Designing a minibinder against a DUF4019 domain-containing protein

The target is a DUF4019 domain-containing protein from a Pseudomonadota bacterium.

Target sequence: MKKHTRLFVTVLTFISLSTINAQISEQSAKNISNQLFNSCEKNNYKSVADILAYHGSDESRLYKDTYNYSNSKEASDVKRFCNRLKAMIEISDSYELGKLRSRKIYGQEVKSLDVTFKSGNQKIKNKLIFIDIKGATAVYKFE

Starting minibinder sequence: MSQKQREIDEQFAWIMGQPEDFLASLARNGVLNPERERRFADAMAGLIADYHEEKAEVLAEEARQ

This is the structural model for those sequences.
Amino acid sequence: MKKHTRLFVTVLTFISLSTINAQISEQSAKNISNQLFNSCEKNNYKSVADILAYHGSDESRLYKDTYNYSNSKEASDVKRFCNRLKAMIEISDSYELGKLRSRKIYGQEVKSLDVTFKSGNQKIKNKLIFIDIKGATAVYKFE
Amino acid sequence: MSQKQREIDEQFAWIMGQPEDFLASLARNGVLNPERERRFADAMAGLIADYHEEKAEVLAEEARQ
């Protein structure tokens, strides 16, 4: 009886973790996008690092971690990412978030959100790419 | 050339393409103005500096390996 109870709890734990890791919603992607733009505009780089997927040289961290702003190399990467976003924000009047789409990049399932920067009647279309890291929506790429 | 270097170069090529496309679009529609041009030029200068800094870091790292 006690042995079956411990096994049952272990199985439920795995099922719960898998379920938590399964979802990037359009709403979570939009919320993270707005957070990202606001944090970059205010030079709140620590907050950006917490939601930005690691792209450094440690392959064991790819697709598994966000950046650590206390590490100077990682801080430089985060600042450079923000500078690209800030350039588009600073030359435009506004941005508009569009539809979330599923994509595969190098065989991995990711989510892509359309981002349109507007200036007067002009529009330029970009994308934010998201992955799930430990059950949270993280920004993977701006293209 | 390593994959990381190629990614940095591709990202830089994407950055440099944005300014021409955006300014060309603004000019075609008669919206171009000096303040927007200045902000864009300043932002692009910063991105060019960032590219050179990142490329130098990667080249140095790979030389140690």

All structures and effects described here come from computation, and none has been measured in an experiment.

Trial 1 makes the swap E57K in the starting design, and the variant is predicted to bind far worse. Binder E57, on helix 2, forms a salt bridge with target R80, although it also sits close to the like charge of target D77. With lysine there, the binder has no reliable modelled position on the target, so there are no new contacts to inspect. A plausible cause is the charge reversal, which puts a positive side chain beside R80. The starting design remains the parent.

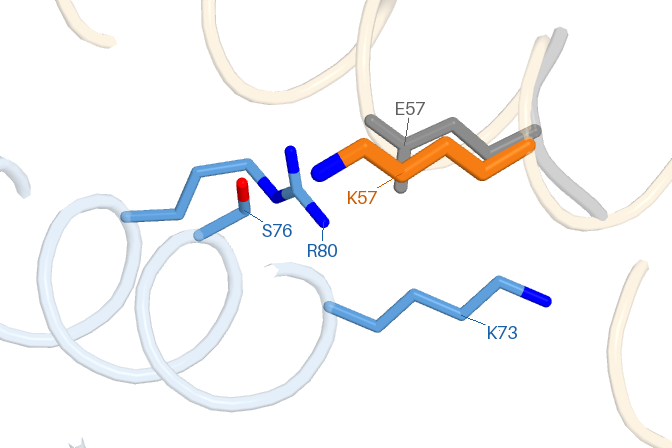
E57K near target K73, S76 and R80, with the variant overlaid on the parent's pose, the old side chain in gray, the new one in orange and target residues in blue. Each close-up shows one of several predicted models, with close polar atoms joined by dashes; some don't hold up in repeat predictions, and the text doesn't count them.

Trial 2 combines R36Q+L47V+D50N and comes out far behind in the prediction. All three positions are on binder helix 2. In the parent, R36 forms a salt bridge with target D93 and a hydrogen bond to S119, L47 rests against target N83, R84 and A87, and D50 lies against target R80 while hydrogen bonding to N83. The swaps remove two charges and shorten a hydrophobic side chain, and the variant cannot be placed with confidence. The loss cannot be assigned to any one of them, and none is kept.

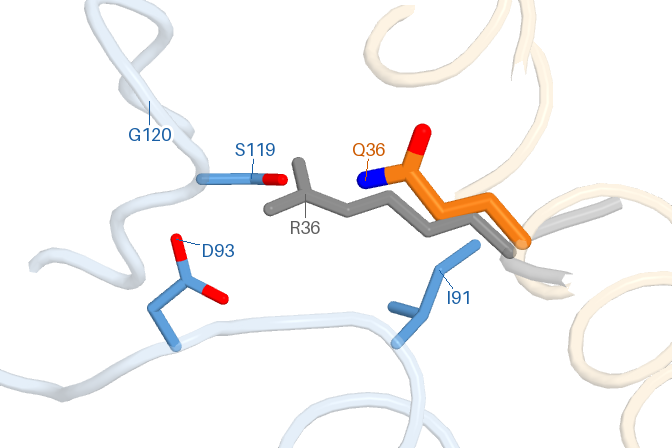
R36Q near target I91, D93, S119 and G120, with the variant overlaid on the parent's pose.

Trial 3 tests R36L alone, which is predicted to bind far better. The binder gives up the arginine's salt bridge with target D93 and its hydrogen bond to S119, and the leucine packs against target I91 instead. Helix 1 gains contacts too: binder F22 now reaches target Q122 and K123, and binder L26 meets target S119. The likely explanation is that covering the hydrophobic I91 and seating helix 1 more closely are worth more than the polar pairings, since an exposed salt bridge has to compete with water. The R36L design becomes the parent.

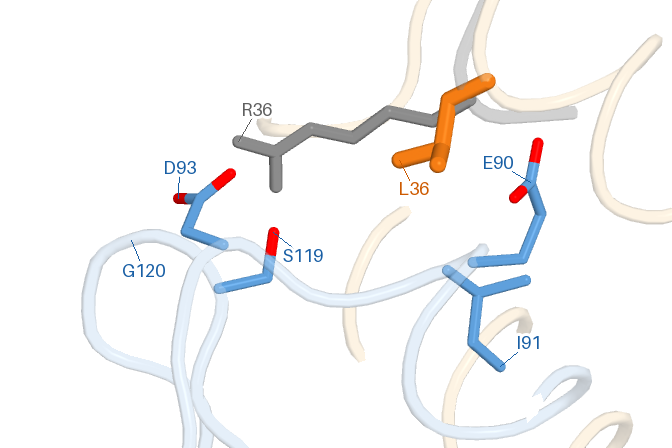
R36L with target E90, I91, D93, S119 and G120.

In trial 4, E54Q underperforms in silico by a wide margin. In this parent, binder E54 on helix 2 lies against target R80, with the like-charged target D77 close by. Glutamine keeps roughly the same shape and should relieve any repulsion from D77, yet the variant has no dependable pose. This suggests that a negative charge next to R80 matters more than the cost of being near D77. E54 stays.

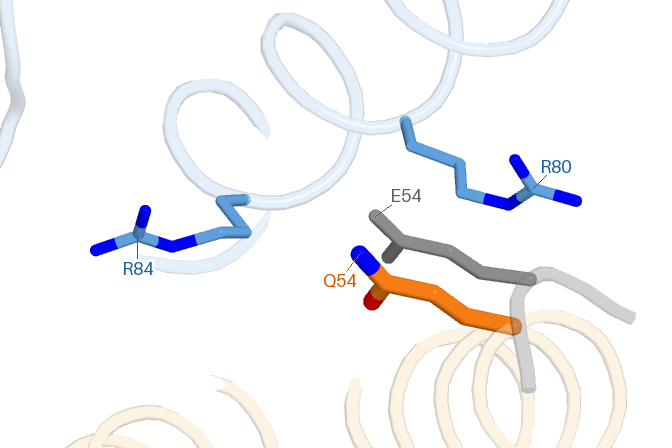
E54Q with target R80 and R84.

Trial 5, Q11Y+F22I+F40I, is predicted to be strongly deleterious. On binder helix 1, Q11 hydrogen bonds to and rests on target R84, and F22 spreads across target I91, K118, S119, Q122, K123 and I124. Binder F40, on helix 2, also packs against I91. The variant yields no trustworthy complex. Replacing both aromatic rings with smaller, branched side chains could leave the area around I91 poorly filled, and tyrosine may not fit beside R84, but the trial does not separate these possibilities. The parent is unchanged.

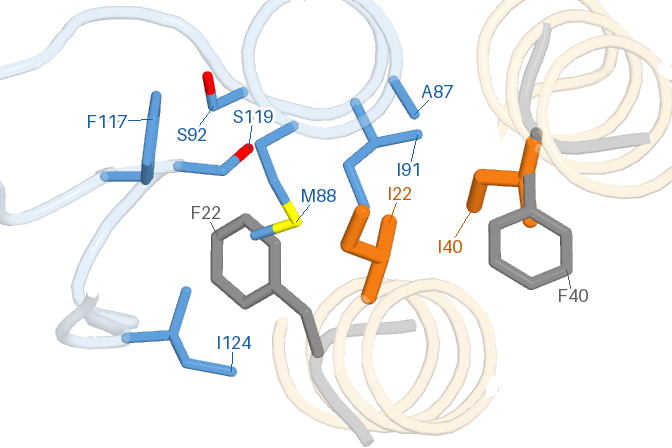
F22I and F40I near target A87, M88, I91, S92, F117, S119 and I124, with the variant overlaid on the parent's pose.

Trial 6 introduces L36E, and the design is predicted to bind much worse. The parent's leucine lies against target I91, whereas the glutamate variant has no clear docking position. A carboxylate is a poor partner for an isoleucine, and here it would also be near the acidic target residues E90 and D93. Lost packing and repulsion may both contribute. Leucine is retained.

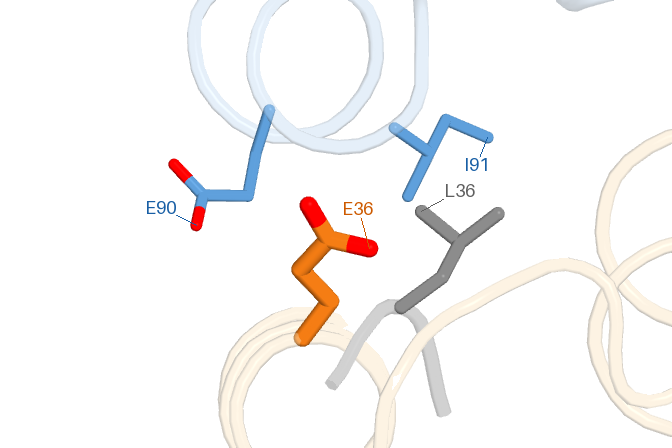
L36E with target E90 and I91.

The swap in trial 7 is G46V, which is predicted to be neutral. Binder G46, on helix 2, has no lasting contact with the target, and valine reaches far enough to pack against target N83. Binder P19 also picks up target I91. Against that, binder Q11 loses its hydrogen bond to target R84, binder W14 leaves target F142, and the salt bridge between binder R39 and target E90 disappears. The gains and losses appear to cancel, and the parent keeps its glycine.

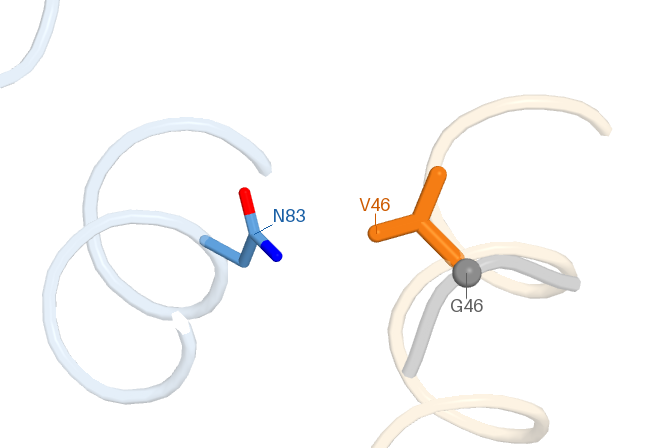
G46V with target N83.

With L36F, trial 8 comes out well behind in the prediction. Phenylalanine packs against target I91 just as leucine does, but other contacts suffer. Binder F22 loses target K123 and binder L26 loses target S119, both contacts that arrived with R36L, and binder R39 no longer pairs with target E90. The larger, rigid ring probably keeps the neighboring side chains from settling onto the target. Position 36 thus seems to need the right size and shape as well as hydrophobicity, and the swap is dropped.

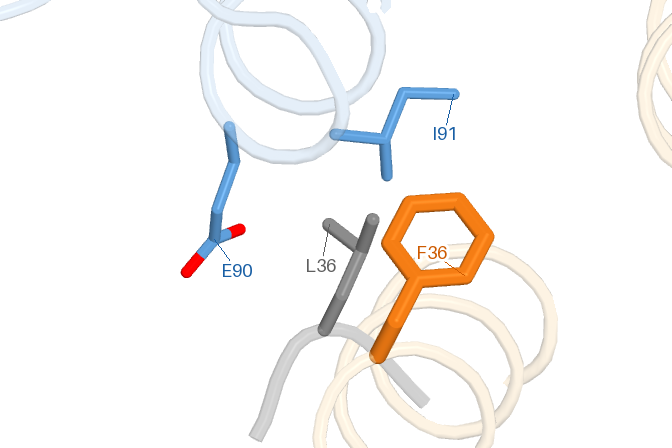
L36F with target E90 and I91.

Trial 9 makes Q18R, which is predicted to be markedly deleterious. Binder Q18, on helix 1, only grazes target I124, K125 and N126. Arginine brushes the same residues and target M88 without forming a firm interaction. Meanwhile, binder F22 loses its packing on target I91 and binder N29 its packing on target Q122, although binder E57 does move away from the like charge of target D77. A long, positive side chain near the hydrophobic M88 and I124 and the positive K125 may unsettle helix 1. The parent keeps Q18.

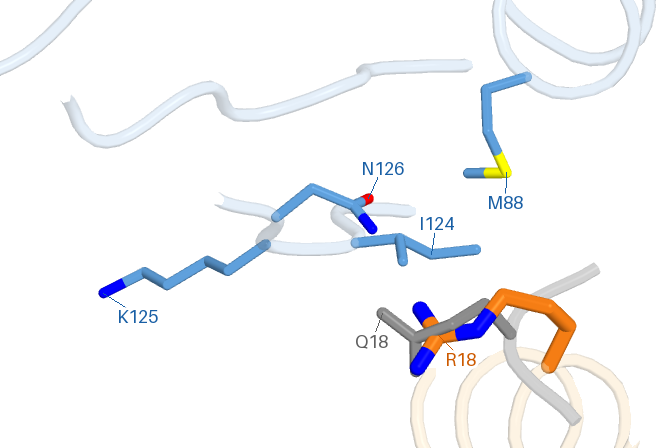
Q18R with target M88, I124, K125 and N126.

In trial 10, P19I outperforms the parent in silico by a large margin. The proline in binder helix 1 packs against target M88, while the isoleucine packs against target I91. Binder I15 now covers M88, and binder F22 extends to target F117. Some helix 2 contacts drop away: binder L36 with target I91, binder L47 with target N83, and the salt bridge from binder R39 to target E90. The gain probably reflects a closer fit of helix 1 to the target's hydrophobic patch. Removing proline also restores a backbone NH, which may make the helix more regular. P19I is carried forward in the new parent.

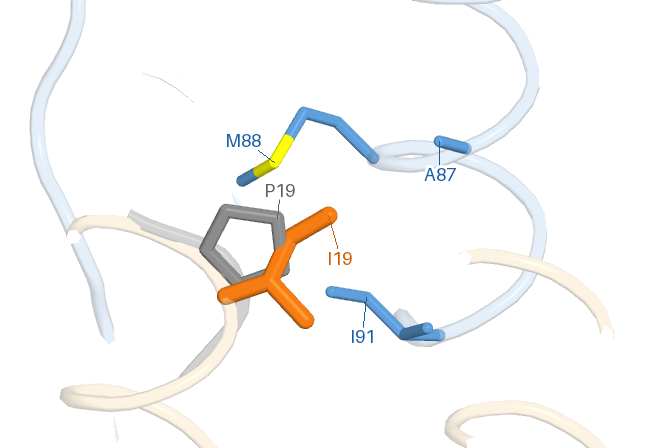
P19I with target A87, M88 and I91.

Trial 11 brings together K4Q+S25L+G46V and is predicted to bind better. Binder position 4 stays peripheral, with lysine skimming target H55 and glutamine skimming target S57. At binder position 25, on helix 1, serine's hydrogen bond to target Q122 gives way to leucine packing on the same residue. Binder V46 adds a contact with target N83 that glycine lacked, binder L47 regains N83, and binder Q18 loses its packing on target I124. Extra nonpolar contact is a reasonable explanation, but no single swap can be credited, and G46V alone was neutral in an earlier parent. All three pass into the new parent.

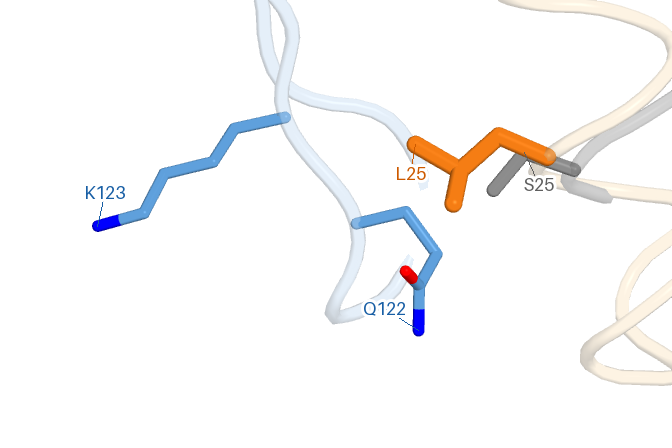
S25L with target Q122 and K123.

Trial 12 tries I19L and comes out level in the prediction. Leucine keeps the isoleucine's contact with target I91 and also touches target A87. The added contact brings no clear advantage, which suggests that either aliphatic side chain fills this space adequately. The parent keeps I19.

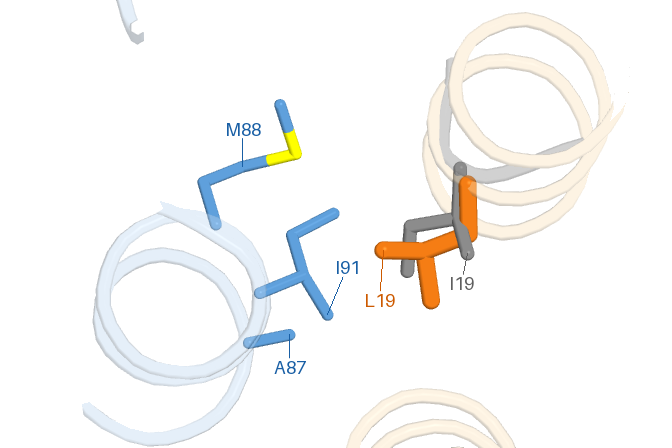
I19L with target A87, M88 and I91.

In trial 13, E57Q is predicted to bind about as well as the parent. The salt bridge from binder E57 to target R80 is lost, and glutamine makes only glancing contact with that arginine. This bridge therefore looks dispensable, perhaps because other acidic residues on helix 2 still face R80. It also suggests that E57K suffered from adding a positive charge more than from losing a negative one, although the two swaps were made in different parents. E57 remains.

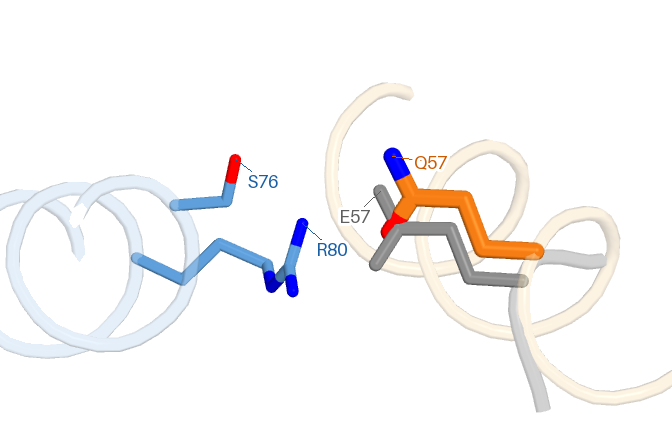
E57Q with target S76 and R80.

Trial 14, V46S, is predicted to be neutral. Binder V46 packs against target N83, and serine has no persistent contact. Elsewhere, binder I8 and Q11 come to rest on target R80, with Q11 also hydrogen bonding to it, while packing is lost between binder R39 and target E90, binder L47 and target R84, and binder D50 and target R80. Together with trial 7, this implies that the contact from position 46 to N83 contributes little. The parent is left as it is.

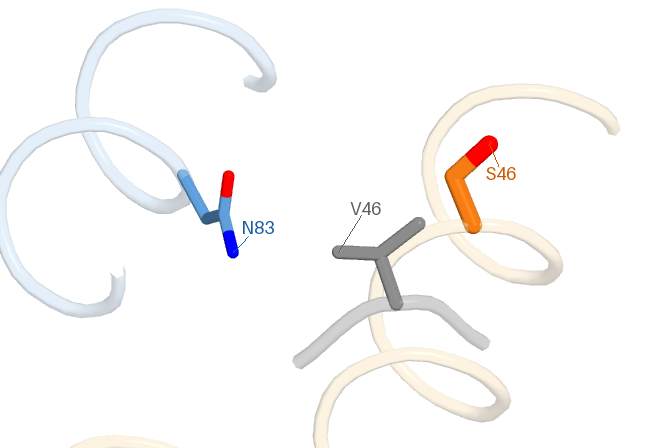
V46S with target N83.

Trial 15 makes E54I, and the variant is predicted to bind far worse. In this parent, binder E54 both packs against target R80 and forms a salt bridge with it, still near target D77. Isoleucine finds no stable partner, the binder shifts on the target, and binder E53 and E57 lose their own salt bridges to R80. Since both a polar and a hydrophobic uncharged replacement fare badly, the carboxylate at 54 probably anchors this end of helix 2. The swap is not kept.

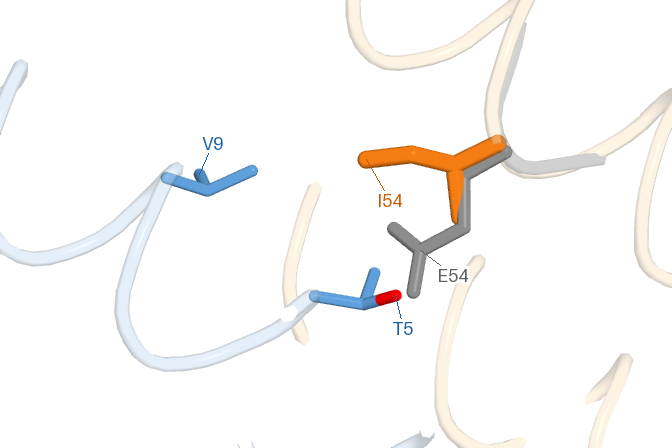
E54I with target T5 and V9, with the parent binder overlaid on the variant's pose.

In trial 16, Q18L performs on a par with the parent in silico. Binder Q18, which in this parent hydrogen bonds to target N126, becomes a leucine that packs against target M88, I124 and N126. The new packing appears to offset the lost hydrogen bond and no more. Position 18 thus accepts either uncharged side chain, whereas arginine fared badly in an earlier parent. Q18 is retained.

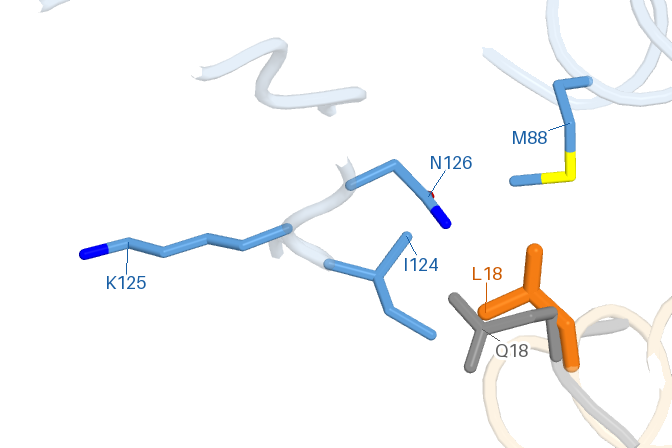
Q18L with target M88, I124, K125 and N126.

The best design overall is the one from trial 11, which carries K4Q+P19I+S25L+R36L+G46V relative to the start. It is predicted to bind far better than the starting design, and its interface is modelled with confidence.

Final sequence: MSQQQREIDEQFAWIMGQIEDFLALLARNGVLNPELERRFADAMAVLIADYHEEKAEVLAEEARQ

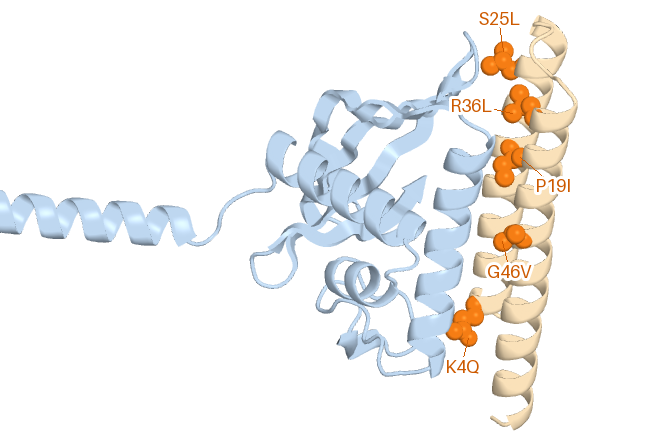
The whole final complex, with the target in pale blue, the binder in pale orange and the side chains that differ from the start as orange spheres.

The predictions favor a binder that covers target I91 and the neighboring M88, F117 and I124 with well-fitted hydrophobic side chains. The clearest gains come from leucine at binder position 36 and isoleucine in place of proline at 19, where leucine serves equally well. At 36, arginine, glutamate and the bulkier phenylalanine all fall far behind leucine. Binder F22 and F40 complete the packing around I91, and binder L25, L26 and N29 lie along target Q122. Binder Q11, I15 and L47 meet target R84, and binder W14 rests on target F142 and E143. These supporting positions were never changed singly, so their individual importance is unknown, but the combinations that shrank F22 and F40, or L47, did badly.

Around target R80, the predictions favor an acidic face on helix 2, made of binder D50, E53, E54 and E57. Glutamate at 54 is worth keeping despite the nearby target D77, while position 57 can be either glutamate or glutamine. There is also latitude at binder position 46, where glycine or serine performs much like valine, and at 18, which takes glutamine or leucine. The changes to avoid are removing the charge at 54, placing a positive side chain at 18 or 57, and putting charge or extra bulk at 36.